# Nanobody substitutions against a PatA-like N-terminal domain

The target is a bacterial PatA-like N-terminal domain-containing protein: MNMARSGKISSGMSGELIYINPVELFQLINSGGKSGKVDLIFHDGHATILFKEGEIIHASFADLKGKEALFALLSKRKGSFTYNTELAKKYEDLPVLGGFMGLLMEGLQRLDEEQGK

The starting nanobody is: DVQLVESGGGLVQAGGSLGLSCAASGTDFSENPVGWYRQAPGKQREMVATSIDDDHTYYADSAKGRFTISRDNAKNTVYLQMNSLKPEDTAVYYCNYGDESDLEAGRHYWGQGTQVTVSS

Computed backbone of the complex, before any changes:
């Protein structure tokens, strides 16, 4: 939960990915059925993930979009994040990127294959 | 026609200060992420400071305590104040703007860069 500022109240949380990695963060938002915008800041770029009622409706990272952007984030362990629970009205009708568990399983399987496990 | 123009770079002695600015045209920075990156010769470009919105800023460890990002939404400009400069800060500095007004276009815009050189 962010602290209130002078004249404003915001709702969300911020933190470091060494305490809660992207997979854990996304699962927390999904299991709670939450909506909003997650900004992730890495040394090599900025990522944005939009959630609506626990489902991912947008992902971007550098020049990547969609599933490719999401999958690129799953192995990252250093960086910062800000989660704002408000989802701008212009995004409320976007279709889901895919079912959350399906996306997560596909991404983690792809990482295992790329790492030669 | 979005354009980003950085200015304020130059040559400075170690321990000195510089202020960079990045003015945008063809768009509106308000409520969109803006940031500063740098690239030294032979190295990959790295984040220096990022302002997600008016309330949330992040800094690389190498910049914390010395650099300050700020924005002036009325002037459509983002700034980087750099203090206590070190030779290791020598790089081309780029501003980056993430235009979230059209997710399908999904554009990140980069300036042409401004050279900062810190001599010992």
């Amino acid at each position: 939960m962010n602290m209130a500022r002078s004249g404003k109240i915001s709702s969300g949380m911020s933190g470091e990915l060494i305490y809660i990695n992207p997979v854990e963060l996304f699962q927390l938002i999904n299991s709670g059925g939450k909506s909003g915008k997650v900004d992730l800041i890495f040394h090599d770029g900025h990522a944005t993930i939009l959630f609506k009622e626990g489902e991912i409706i947008h992902a971007s990272f550098a020049d990547l979009k969609g599933k490719e952007a999401l999958f690129a984030l799953l192995s990252k362990r250093k960086g910062s994040f800000t989660y704002n629970t408000e989802l701008a009205k212009k995004y409320e009708d976007l279709p889901v990127l895919g079912g959350f568990m399906g996306l997560l399983m596909e991404g983690l399987q792809r990482l295992d294959e790329e790492q030669g496990k | 026609d979005v354009q980003l123009v950085e200015s304020g770079g130059g040559l400075v002695q170690a321990g000195g200060s510089l202020g960079l600015s990045c003015a945008a045209s063809g768009t509106d920075f308000s409520e969109n992420p803006v940031g500063w990156y740098r690239q030294a010769p032979g190295k990959q470009r790295e984040m220096v400071a990022t302002s997600i919105d008016d309330d949330h800023t992040y800094y690389a460890d190498s910049a914390k305590g010395r650099f300050t990002i700020s924005r002036d939404n009325a002037k459509n400009t983002v700034y980087l104040q750099m203090n206590s400069l070190k030779p290791e800060d020598t790089a081309v500095y780029y501003c980056n703007y993430g235009d979230e007004s059209d997710l399908e276009a999904g554009r990140h815009y980069w300036g042409q860069g401004t050279q900062v050189t810190v001599s010992s």

Numbering is sequential along each chain, with no antibody scheme applied. All structures and outcomes here are computed predictions, and none has been measured experimentally.

The site consists mostly of target strands, which present Lys37, Asp39, Ile41, His46, Thr48, Leu50, His58, Ser60 and Ser80 to Thr82. Loop residues His43 and Lys65 and helical Lys90 and Tyr91 complete the main surface. Initially, the binder's CDR2 lies over target Ile41 and Thr82, while CDR3 reaches toward target Lys37 and Tyr91. The starting nanobody is the first lead, and each mutant is built from the current lead.

## 1. Position 58

According to the structural model, valine in place of Tyr58 in CDR2 leaves binding about the same. Tyrosine packs against target Ile41 and Ser80 and hydrogen-bonds to Thr82 and the Phe81 backbone. Valine keeps only the packing, which suggests that those hydrogen bonds add little. Tyrosine stays.

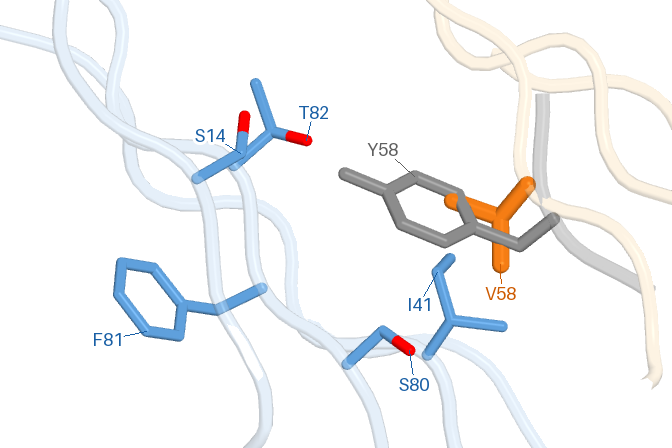
Valine in place of Tyr58 near target Ile41, Ser80 and Thr82, with the old side chain gray, the new one orange and target residues blue. Dashes in these pictures mark polar contacts in a single prediction; the discussion ignores those that don't recur across predictions.

## 2. Positions 52 and 58

With methionine in place of Ile52 and arginine in place of Tyr58, the predicted hold on the target is looser than the current lead's. Both original CDR2 residues touch target Ile41, and binder Ile52 also meets target Asp39 and His46. The mutant cannot be placed reliably, so its contacts offer no explanation. Both substitutions are dropped.

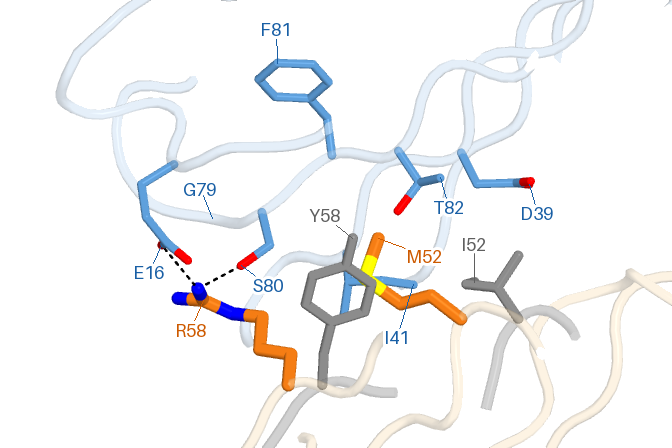
Methionine at 52 and arginine at 58, with target Asp39, Ile41, Ser80 and Thr82.

## 3. Position 106

With tryptophan in place of Gly106 in CDR3, affinity is estimated to be higher than the current lead's. Glycine only grazes target Lys65, whereas the indole lies against target Lys37, Thr48, Leu50, His58 and Tyr91. The broad ring probably buries surface that glycine leaves uncovered. Binder Asp61 also gains a salt bridge to target Lys78. This mutant becomes the current lead.

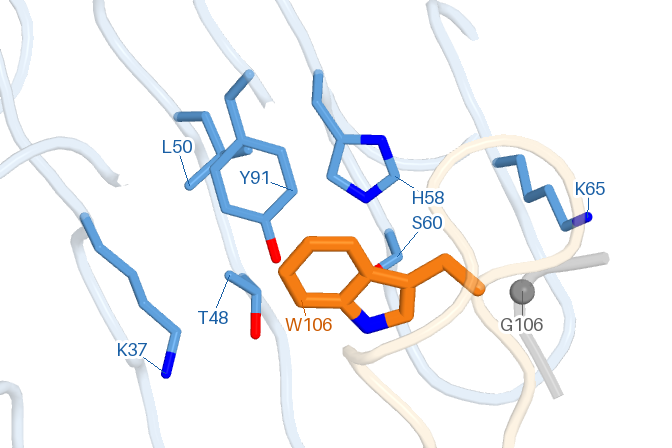
Tryptophan in place of Gly106, with target Lys37, Thr48, Leu50, His58 and Tyr91.

## 4. Position 100

When glutamine is introduced in place of Glu100 in CDR3, predicted binding is essentially unchanged. Glutamate forms a salt bridge with target Lys37 but sits near the like-charged target Asp39. Glutamine hydrogen-bonds to target Lys37 and Thr48, and its backbone bonds to target Lys90 as well as Tyr91. The lost attraction may be balanced by relieved repulsion and new hydrogen bonds. Glutamate stays.

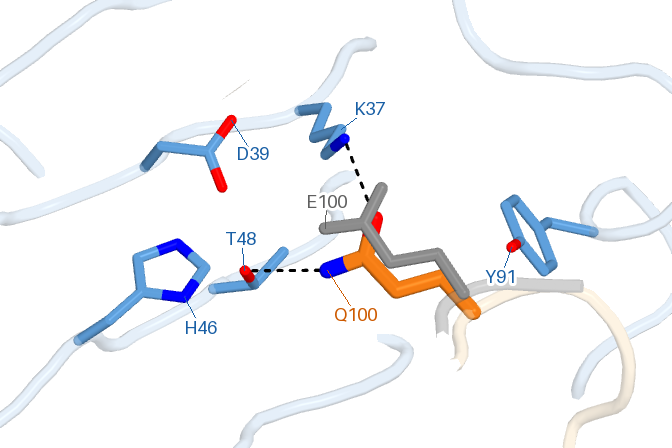
Glutamine in place of Glu100, with target Lys37, Asp39, Thr48 and Tyr91.

## 5. Positions 101 and 106

Relative to the current lead, phenylalanine in place of Ser101 with tyrosine in place of Trp106 is predicted to strongly disfavor complex formation. Serine brushes target Lys90, and phenylalanine finds no lasting partner. Tyrosine retains target Thr48 and His58 and adds Ser60, but misses Lys37, Leu50 and Tyr91. Reduced coverage is a plausible cause, though the two CDR3 substitutions cannot be separated here. Neither is kept.

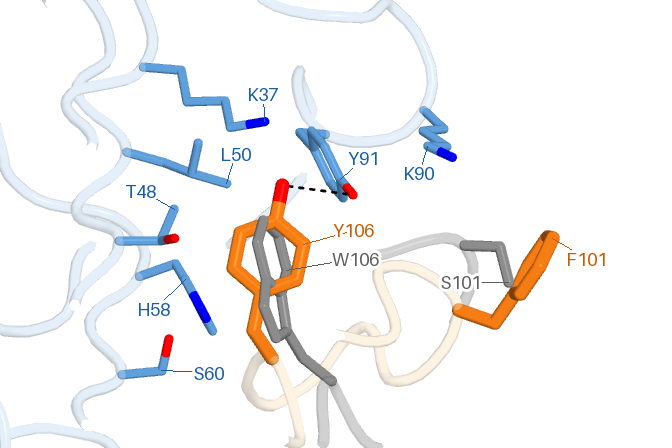
Phenylalanine at 101 and tyrosine at 106, with target Thr48, Leu50, His58, Lys90 and Tyr91.

## 6. Position 56

Leucine in place of His56 in CDR2 weakens modelled binding. Both side chains rest on target Thr82, and leucine also reaches target Met3. However, binder Tyr58 loses its hydrogen bond to target Thr82, binder Asp61 its salt bridge, and binder Trp106 its contact with target Lys37. The cost may lie in these wider shifts. Histidine stays.

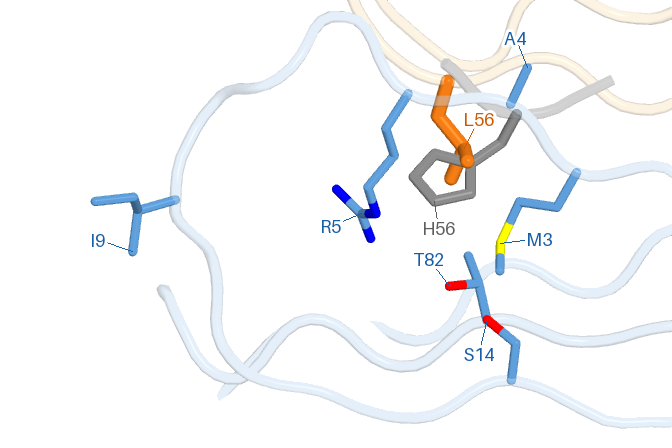
Leucine in place of His56, with target Met3 and Thr82.

## 7. Positions 58 and 103

According to the model, phenylalanine in place of Tyr58 together with valine in place of Leu103 increases binding. Phenylalanine keeps the packing on target Ile41 and Ser80 and replaces the hydrogen bond to Thr82 with packing. In CDR3, leucine touches target Lys90 and Tyr91, while valine touches Tyr91 and Leu94. Both may make better nonpolar contacts, but neither can be credited alone. The pair joins the current lead.

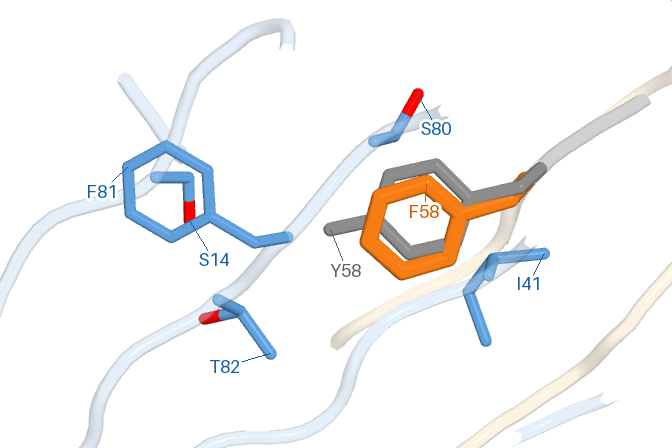
Phenylalanine in place of Tyr58, with target Ile41, Ser80, Phe81 and Thr82.

## 8. Position 52

Judged against the current lead, the mutant with valine in place of Ile52 has a firmer predicted hold. Valine still packs on target Asp39 and Ile41 but no longer reaches His46. The contacts do not explain the gain, although the shorter branched side chain may fit more comfortably. Valine is carried forward.

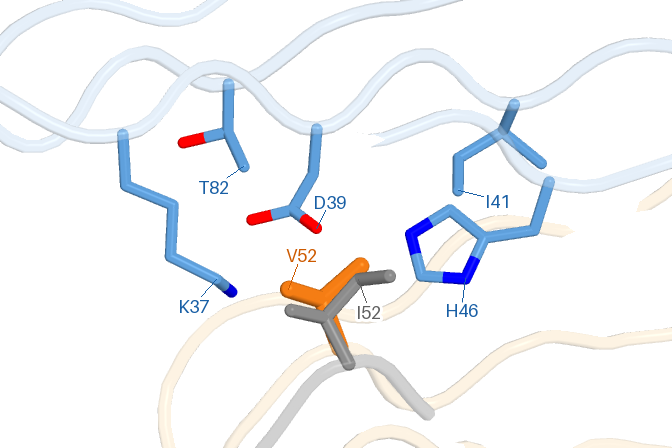
Valine in place of Ile52, with target Asp39, Ile41 and His46.

## 9. Position 98

With isoleucine in place of Gly98 in CDR3, estimated affinity rises above the current lead's. Glycine has no persistent contact, while isoleucine packs on target His46, taking over from binder His108. Elsewhere, binder Val52 reaches target Thr82, binder Trp106 packs on target Ser60, and the backbone of binder Ala105 hydrogen-bonds to target Lys65. Isoleucine may both fill a gap and help settle the loop. It is carried forward.

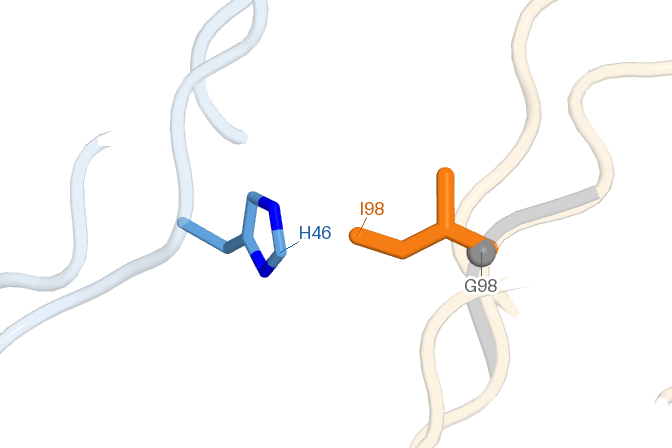
Isoleucine in place of Gly98, with target His46.

## 10. Positions 58 and 101

When prolines are introduced in place of both Phe58 and Ser101, predicted binding is greatly weakened. Phenylalanine spans target Ile41 and Ser80 to Thr82, but proline touches only Ile41. At binder position 101, a glancing contact with target Lys90 becomes a backbone hydrogen bond. Lost packing or proline's backbone constraints could be responsible, and each position's share is unknown. The current lead stands.

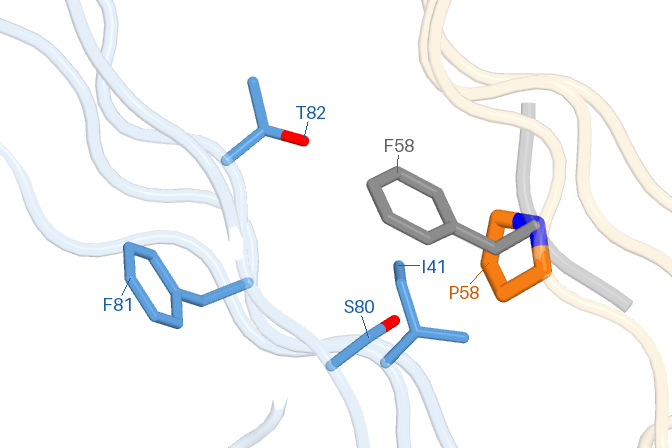
Proline in place of Phe58, with target Ile41, Ser80, Phe81 and Thr82.

## 11. Position 104

Relative to the current lead, aspartate in place of Glu104 in CDR3 seems in the model to leave complex formation unaffected. Either acid only skims target Lys65, so shortening the side chain probably sacrifices little, even though binder Val103 loses contact with target Tyr91. Glutamate stays.

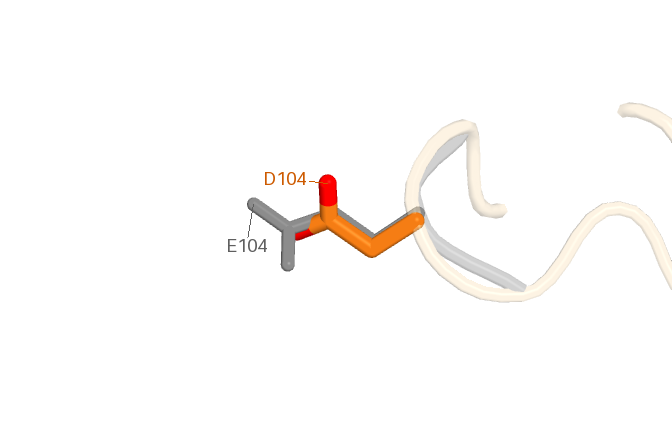
Aspartate in place of Glu104, with no target residue near enough to draw.

## 12. Position 98

Proline in place of Ile98 weakens predicted binding. Packing on target His46 dwindles to a light touch, and binder Phe58 loses contact with target Phe81. Like glycine, proline appears to lack the reach to cover this histidine. Isoleucine stays.

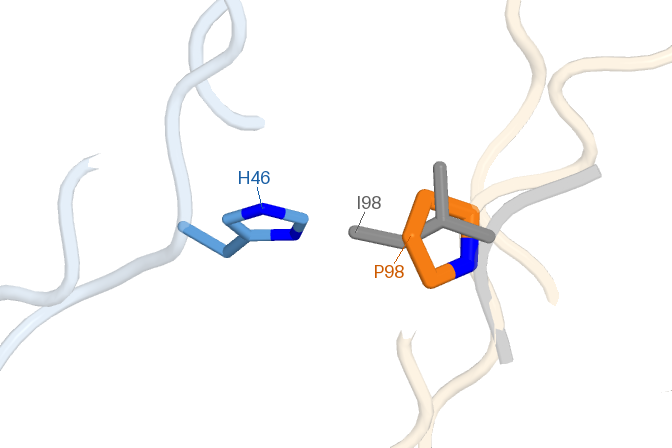
Proline in place of Ile98, with target His46.

## 13. Positions 50 and 58

According to the model, asparagine in place of Thr50 with leucine in place of Phe58 decreases binding. Threonine, in CDR2, packs on target Ile41, whereas asparagine hydrogen-bonds to target His46 instead. Leucine keeps phenylalanine's contacts except target Thr82, and binder Trp106 loses target Leu50. Thinner nonpolar packing may explain the decline, but neither substitution is isolated. Both are dropped.

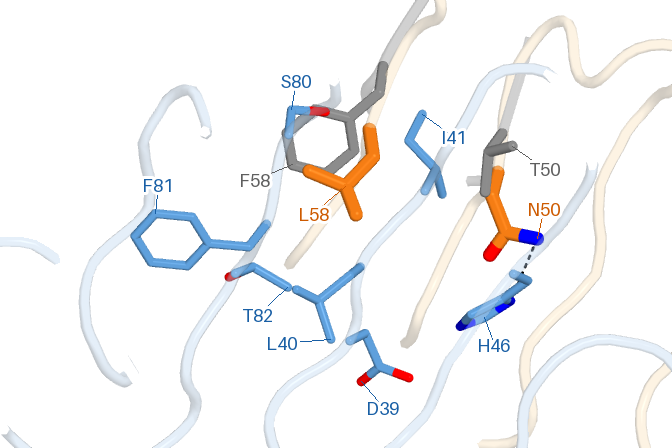
Asparagine at 50 and leucine at 58, with target Ile41, His46, Ser80 and Thr82.

## 14. Positions 100 and 104

Judged against the current lead, the mutant with aspartate in place of Glu100 and tyrosine in place of Glu104 has a looser predicted hold. The salt bridge from binder position 100 moves from target Lys37 to Lys90, and tyrosine packs on target Leu94. Meanwhile, hydrogen bonds disappear between binder Ala105 and target Lys65 and between binder Trp106 and target Ser60. Either substitution could be shifting CDR3 unfavorably, and neither is kept.

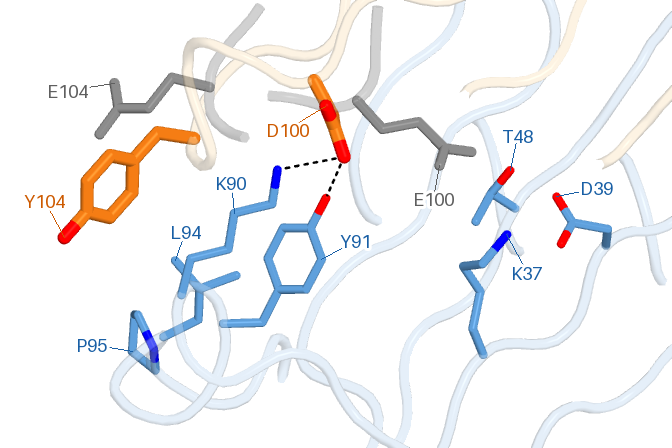
Aspartate at 100 and tyrosine at 104, with target Lys37, Lys90, Tyr91 and Leu94.

## 15. Position 106

With valine in place of Trp106, affinity is estimated to be lower than the current lead's. Tryptophan covers target Thr48, Leu50, His58, Ser60 and Tyr91 and hydrogen-bonds to Ser60. Valine merely brushes target His58 and Ser60. New hydrogen bonds from nearby CDR3 residues apparently cannot make up for the missing ring. Tryptophan stays.

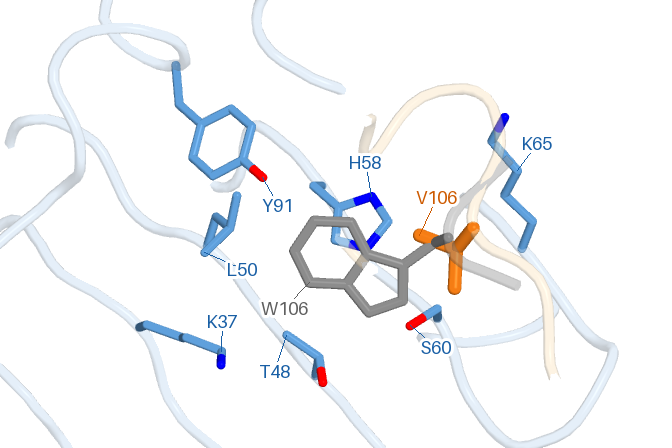
Valine in place of Trp106, with target Thr48, Leu50, His58, Ser60 and Tyr91.

## 16. Position 104

When proline is introduced in place of Glu104, modelled binding is essentially unchanged. Glutamate grazes target Lys65, and proline grazes both Lys65 and His58. Binder Ala105 loses its backbone hydrogen bond to target Lys65 without evident cost. This peripheral position seems not to need a charge. Glutamate stays.

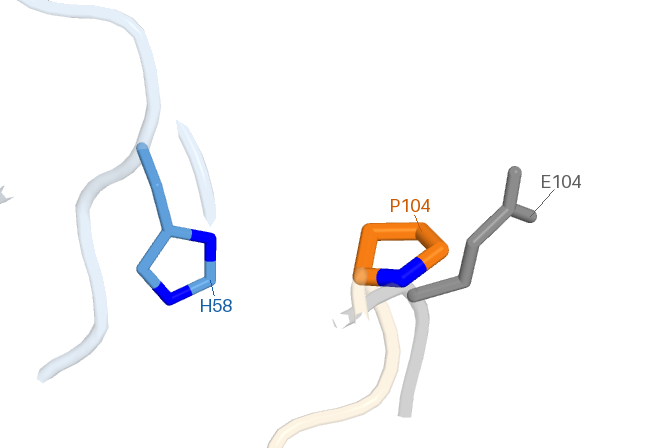
Proline in place of Glu104, with target His58.

## The resulting design

The best design overall is mutant 9, which carries Val52, Phe58, Ile98, Val103 and Trp106. It is predicted to bind far better than the starting nanobody, with a confidently modelled interface.

Its sequence is: DVQLVESGGGLVQAGGSLGLSCAASGTDFSENPVGWYRQAPGKQREMVATSVDDDHTFYADSAKGRFTISRDNAKNTVYLQMNSLKPEDTAVYYCNYIDESDVEAWRHYWGQGTQVTVSS

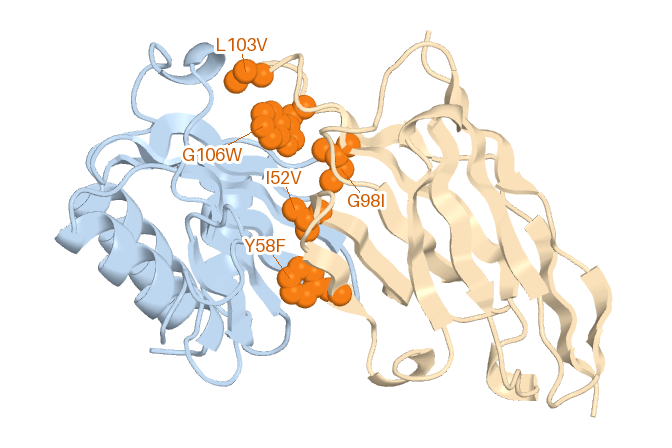
The final complex, with the target pale blue, the binder pale orange and the side chains that differ from the start as orange spheres.

## What the target wants

The predictions favor nonpolar coverage of the target's strands. Binder position 106 calls for a broad aromatic side chain, with tryptophan spanning target Thr48, Leu50, His58, Ser60 and Tyr91. At binder position 98, isoleucine supplies the reach to cover target His46.

In CDR2, the predictions favor compact valine at 52 and histidine over leucine at 56. Binder Thr50 and Phe58 cover target Ile41, and position 58 appears to need packing more than a hydroxyl. Phe58 and Val103, the latter against target Tyr91 and Leu94, are supported only as a pair. Charge looks less important, since binder position 100 accepts glutamate or glutamine, and 104 accepts glutamate, aspartate or proline.

The predictions argue against small residues at binder position 106 and against glycine or proline at 98. They also disfavor Met52 with Arg58, Asn50 with Leu58, Asp100 with Tyr104, and especially Phe101 with Tyr106 or Pro58 with Pro101, although these results do not single out either member of a pair.